User: A phenylalanine is the only aromatic residue in a largely polar site on the target, 50S ribosomal protein L30 from Archaea. The binder is a nanobody, numbered sequentially along its chain.

Target sequence: MKIAIVKVRGRRNISPRIAKTLELLNLERTNNCVVIEDTPQNMGMVQVCKDYITYGPIGEKTLFELLRKRGEKGGRKLREVMEEEEIKQATSKIMHEEKVQNFADPVFRLHPPGKGYKNIKKPAPEGDLGRRNEMDSLVKKMM

Starting nanobody: QVQLQESGGGLVQPGGSLRLSCAASGTIDDSFLMGWYRQAPGKERELVASILGDSITYYAESVEGRFTISRDNVKNTLYLQMNSLKPEDTAMYYCRDGFSRSWGQGTQVTVSS

Co-folded model of the target and the binder:
Amino acid sequence: MKIAIVKVRGRRNISPRIAKTLELLNLERTNNCVVIEDTPQNMGMVQVCKDYITYGPIGEKTLFELLRKRGEKGGRKLREVMEEEEIKQATSKIMHEEKVQNFADPVFRLHPPGKGYKNIKKPAPEGDLGRRNEMDSLVKKMM
Amino acid sequence: QVQLQESGGGLVQPGGSLRLSCAASGTIDDSFLMGWYRQAPGKERELVASILGDSITYYAESVEGRFTISRDNVKNTLYLQMNSLKPEDTAMYYCRDGFSRSWGQGTQVTVSS
């Protein structure tokens, strides 16, 4: 299953283990987003970083808009070099079997969500950290 | 700029096969998208097939299962193997490089009895 992961906070006091894990996930900057498979290995890394990220399932429609609006490869926007039907097919392939990095740069640099985060120091639903079911709505606010 | 030259078009009977080639002059980024488009008289140019890198392919629904796109990065050549050709496949076929946004001159494919 594909999940989106967003880094919601940065800090100076981050432990070396957590910092390295965020680096391995390509989540070094706040508001960066990656879309990866929920493998045991990936979920282990997510658990290490749980106090700095939010994550959850991403829908195919949201991934399509993410690729179309924010996707890049080789310093160019995907929408400049791919037809909409090609992006749609890439989206379908990513949702079923392929990795984002086969089609685009592995990280999406997003804006802060409209109206900001709720609380970056508390878990969902009261704050922003950890697993959420409504990941699509967050990602859409950040495009 | 990349210059592209198509070849391999011609007249063929329905059910026949052709292999189109697109030779590129210059450096092609093999991690970028290349594709075949076609334009029939009075119609808009349409995407037929594309390939990203060496194995990630897209096919238009009208040609899926009949056409195969491939590339040879050593020869800087893009191919389109067209099998089970139909009269509706008749068009001018163009090669495109997504990185440079370059087009070739086109090669005519005519499927007619």

What kind of evidence is there?

Expert: All structures and binding outcomes are computed, and none is measured. Each trial makes replacements in the parent sequence, the best nanobody so far, and is compared with it.

User: Is the G98Y variant, altered in CDR3, a poorer binder than the parent sequence?

Expert: Yes, it is predicted to be poorer, and is dropped. Neither version has a reliable pose, so contacts cannot explain why.

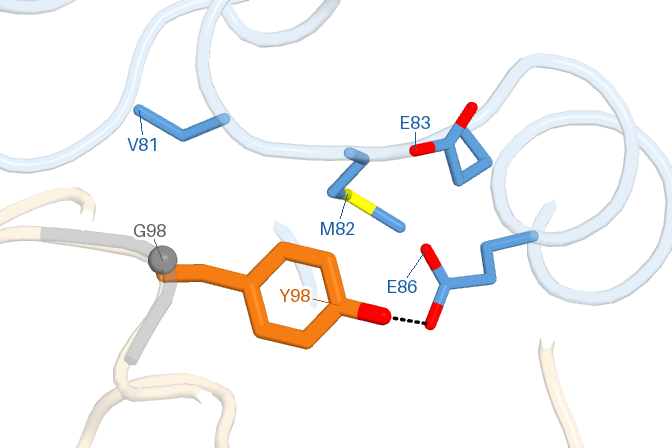
G98Y near target V81, M82, E83 and E86, with the old side chain gray, the new one orange and target residues blue. Here and below, any dashes link polar atoms that lie close in one sampled model; the description keeps to bonds found in a majority of the models.

User: Is the binder improved by G98D with F99Y, both in CDR3?

Expert: It appears not; predicted binding worsens. The pose stays uncertain, and neither replacement can be blamed individually.

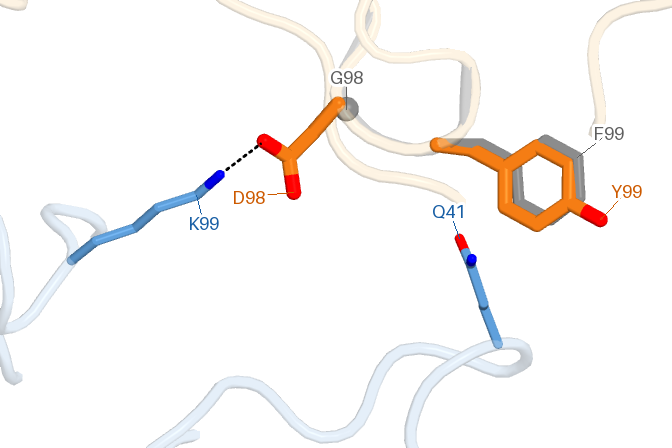
G98D and F99Y near target Q41 and K99, with the old binder laid onto the new pose.

User: Does L52I in CDR2 compromise recognition of the target?

Expert: No, predicted recognition is essentially unaffected. Moving the side chain's branch leaves the pose unresolved, and the parent stays.

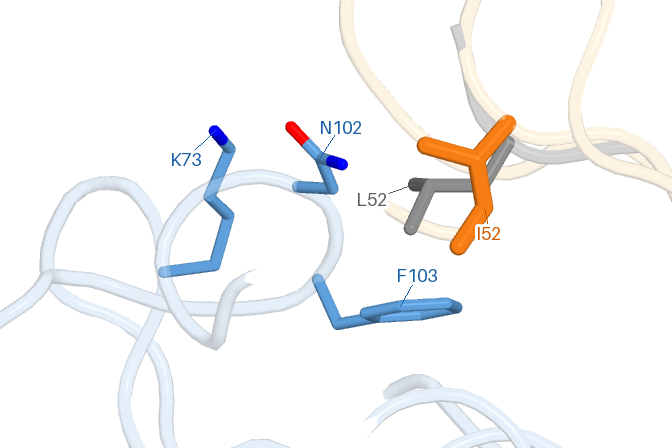
L52I near target K73, N102 and F103.

User: Does pairing L52I with F32Q in CDR1 make a poorer binder?

Expert: No, the prediction is about equivalent. Binder I52 now rests against target F103, while Q32 finds no lasting partner. Neither replacement is kept.

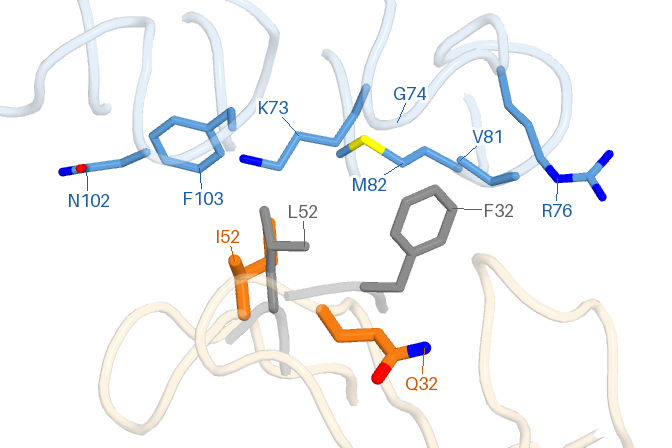
F32Q and L52I near target K73, R76, V81 and F103.

User: Is the binder improved by Y58K in CDR2 with R101L in CDR3?

Expert: It appears not; modelled binding worsens. The pair relocates a positive charge, but without a dependable pose the cause is unclear.

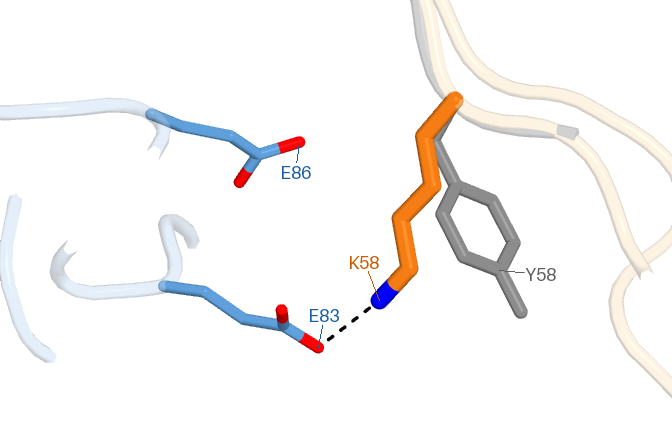
Y58K near target E83 and E86, with the old binder laid onto the new pose.

User: Does L33P in CDR1 compromise recognition?

Expert: No, predicted recognition improves greatly. The previously unsettled nanobody takes up a defined pose, with its P33 against target V81. Proline is compact and restricts the backbone, so it may hold the loop in a suitable shape. This becomes the parent sequence.

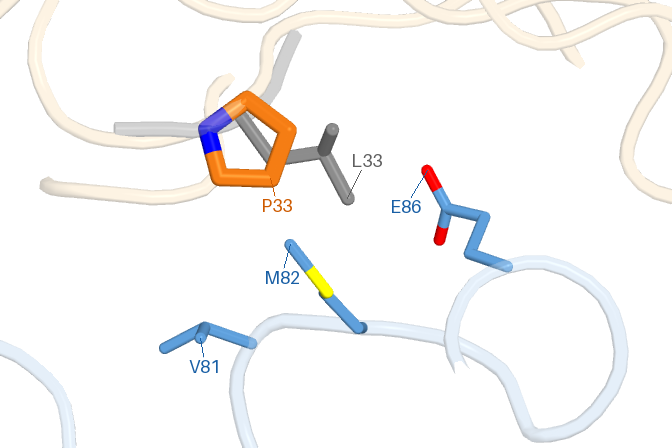
L33P near target V81, M82 and E86.

User: Is the Y58F variant a poorer binder than this parent?

Expert: No, it is predicted to be better, and is carried forward. Binder Y58 lies against target E85, E86 and Q89. F58 leaves E85, keeps the others and reaches M82, A90, K93 and F103. Losing the hydroxyl probably lets the ring settle among nonpolar groups.

Binder P33 also gains target M82, I56 meets K93, and the Y59 backbone hydrogen-bonds to Q89, although binder F32 and G98 lose target R76.

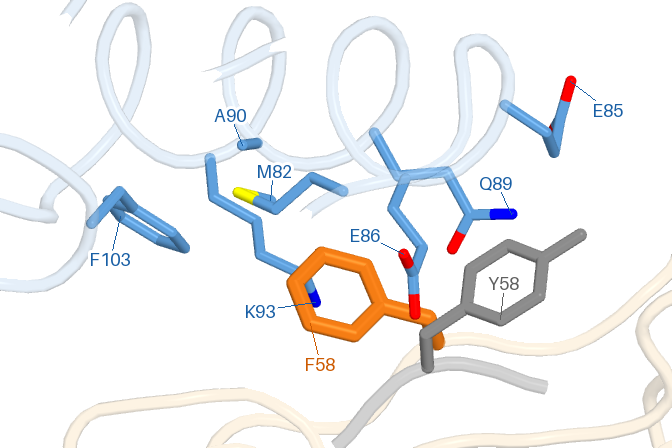
Y58F near target M82, E86, Q89, A90, K93 and F103.

User: Is the binder improved by F58W?

Expert: It appears not; predicted binding worsens sharply. Tryptophan hydrogen-bonds to target Q89 but loses M82, E86 and A90. Binder I56 also loses target K93, and the Y59 backbone loses Q89. The double ring seems too large to sit as phenylalanine does.

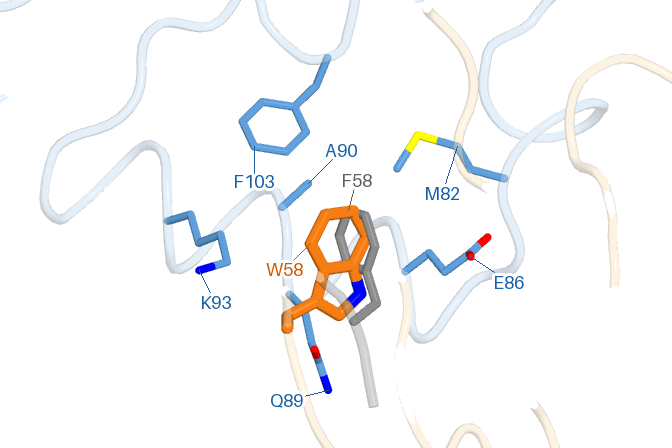
F58W near target M82, E86, Q89, A90, K93 and F103.

User: Does P33F compromise recognition?

Expert: Yes, severely, in the prediction. Phenylalanine keeps proline's contacts with target M82 and E86 and adds F103, so contacts alone don't explain it. Since leucine also fares much worse here, proline's small size or rigidity probably matters.

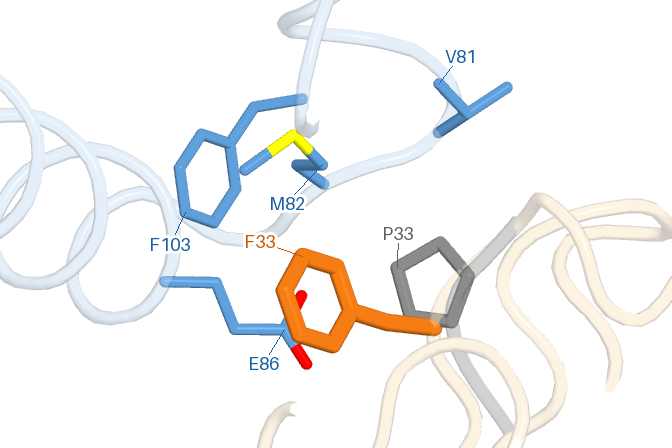
P33F near target V81, M82, E86 and F103.

User: Is the Y59Q variant, altered in CDR2, a poorer binder?

Expert: No, it is computed to be roughly equivalent, and the parent stays. The hydrogen bond to target Q89 survives because it comes from the backbone, which likely explains the tolerance.

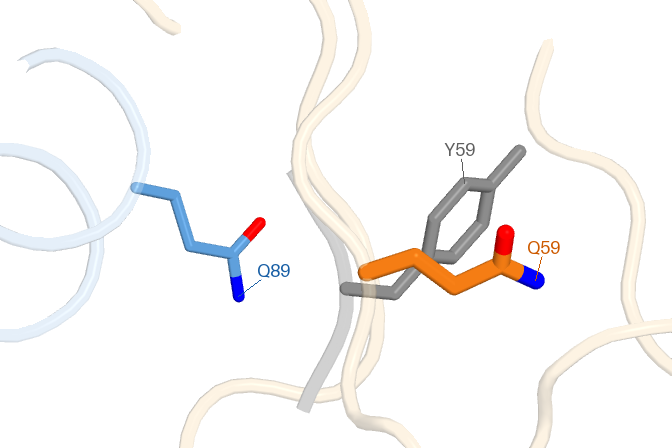
Y59Q near target Q89.

User: Is the binder improved by S50I in CDR2?

Expert: It appears not; predicted binding worsens. Serine hydrogen-bonds to target E86, whereas isoleucine only presses against E86 and Q89. Binder F58 also loses E86. Binder Y37 gains a hydrogen bond to that glutamate, yet a small polar neighbor apparently suits it better.

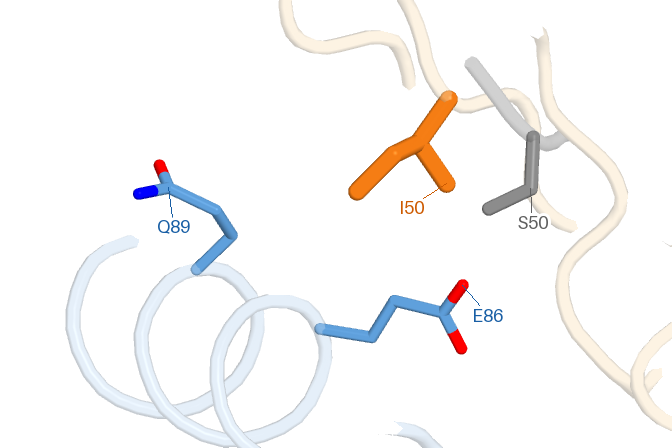
S50I near target E86 and Q89.

User: Does S50P compromise recognition?

Expert: Yes, modelled recognition falls steeply. Proline touches target E86 but cannot donate serine's hydrogen bond. Binder F58 loses target E86 and A90, and the T57 backbone loses its bond to K93, suggesting that proline also distorts CDR2.

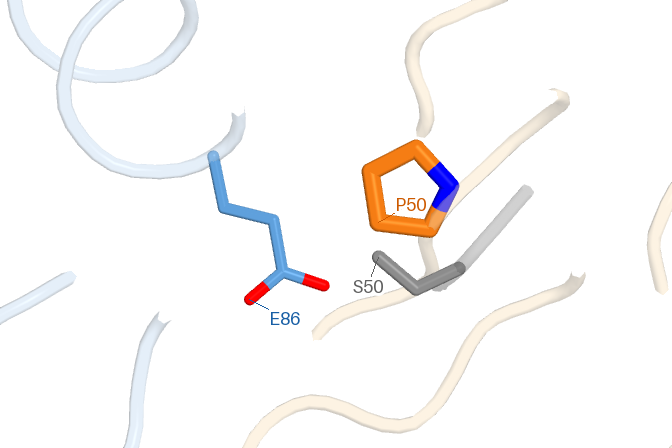
S50P near target E86.

User: Is the F32D variant a poorer binder?

Expert: Yes, far poorer by prediction. Binder F32 lies against target K73 and V81, while aspartate holds no stable contact, despite the lysine's opposite charge. Binder P33 also loses target M82. In this pose, a broad nonpolar surface seems more useful here than charge.

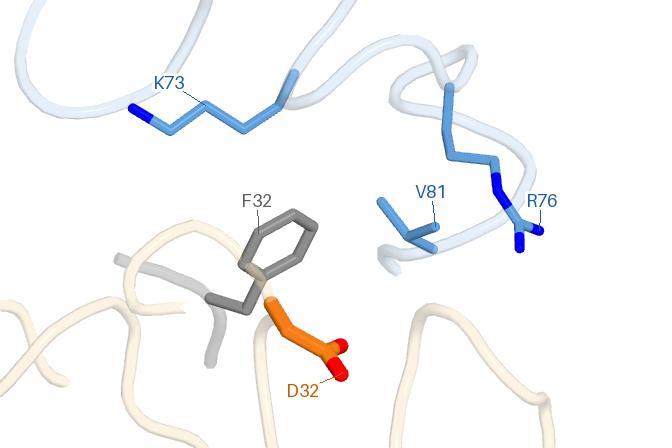
F32D near target K73, R76 and V81.

User: Is the binder improved by F58L?

Expert: It appears not; predicted binding worsens. Leucine retains target E86, Q89, K93 and F103 but misses M82 and A90, and the binder's Y59 backbone loses Q89. It is nonpolar, but probably fills the space less well than a flat ring.

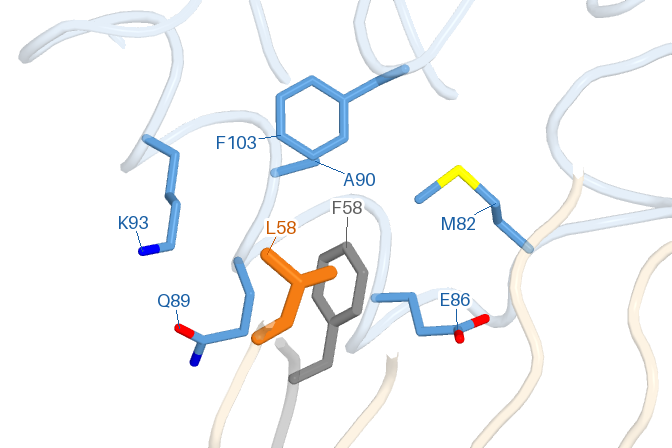
F58L near target M82, E86, Q89, A90, K93 and F103.

User: Does T57K in CDR2 compromise recognition?

Expert: No, predicted recognition hardly changes, and the parent stays. Threonine's backbone hydrogen bond to target K93 gives way to glancing contact with Q89 and K93, so that bond may be dispensable.

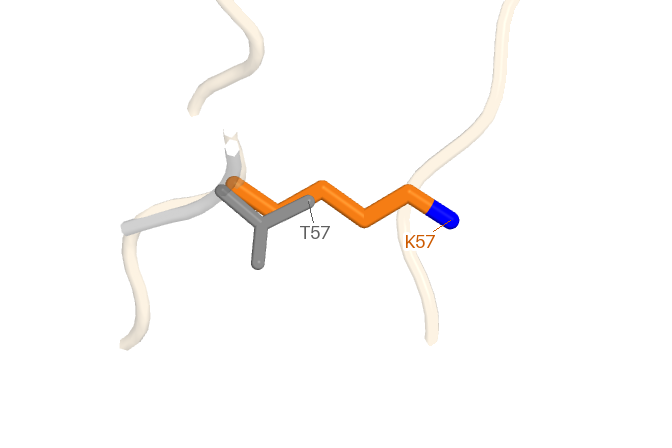
T57K, with no target residue close enough to be drawn.

User: Does F58V with F99G make a poorer binder?

Expert: Yes, a much poorer one in the model. Valine reaches only target E85 and E86, and the backbone bonds from binder T57 and Y59 disappear. G99 keeps phenylalanine's backbone bond to target R76. This points toward the lost ring at binder position 58, though the trial cannot separate the replacements.

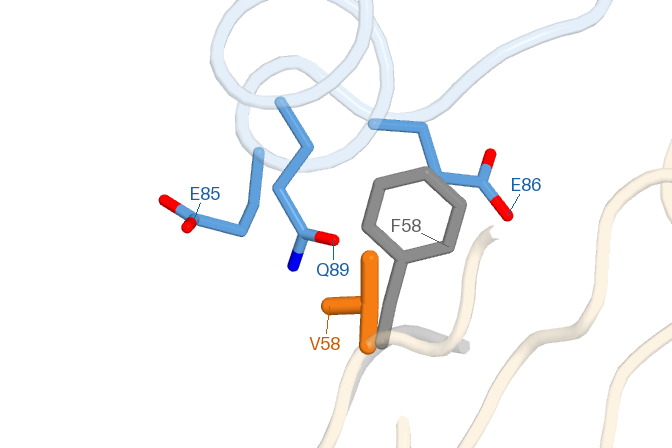
F58V near target E85, E86 and Q89, with the old binder laid onto the new pose.

User: Is the binder improved by S31I in CDR1 with F99D?

Expert: It appears so; predicted binding improves, and both are kept. Binder D99 forms a salt bridge with target R76 in place of a backbone hydrogen bond. I31 gives up serine's backbone bond to target K73 and only grazes K73 and G74. Binder F32 regains target R76, and binder R101 forms a salt bridge with E83. Charge pairing is a plausible reason, but neither replacement is tested alone.

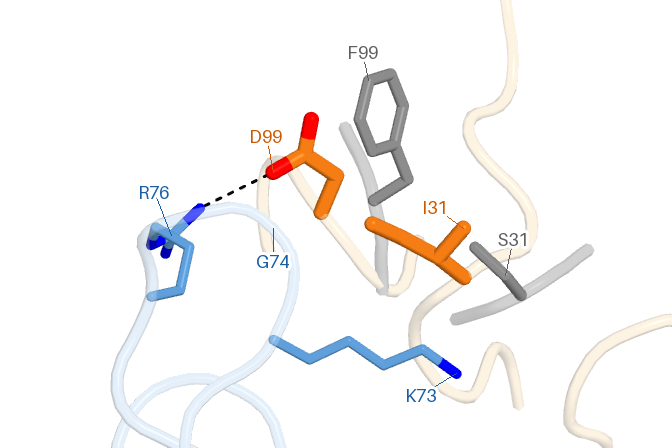
S31I and F99D near target K73, G74 and R76.

User: Which design is best overall?

Expert: The one carrying S31I, L33P, Y58F and F99D. It has a confidently modelled interface and is predicted to bind far better than the start.

Final nanobody: QVQLQESGGGLVQPGGSLRLSCAASGTIDDIFPMGWYRQAPGKERELVASILGDSITFYAESVEGRFTISRDNVKNTLYLQMNSLKPEDTAMYYCRDGDSRSWGQGTQVTVSS

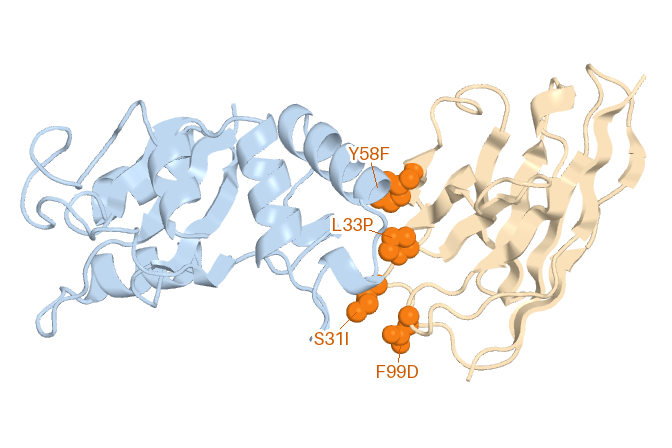
The final complex, with the target pale blue, the binder pale orange and side chains that differ from the start as orange spheres.

User: What does this target want from a binder?

Expert: The predictions favor a closely fitted nonpolar center. Binder position 58 does best with phenylalanine, set among target M82, E86, Q89, A90, K93 and F103, and position 33 with proline, beside M82 and E86. Binder F32 covers target K73, R76 and V81, while L52 and I56 lean on target F103.

Around this center, the models favor complementary polar groups: binder S50 hydrogen-bonding to target E86, binder D99 opposite target R76, and binder R96 and R101 opposite target E83. Those salt bridges appear in the final model, but their separate worth is untested. Binder positions 57 and 59, which bond through the backbone, tolerate the replacements tried.

The predictions argue against tyrosine, tryptophan or leucine at binder position 58, leucine or phenylalanine at 33, aspartate at 32, and isoleucine or proline at 50.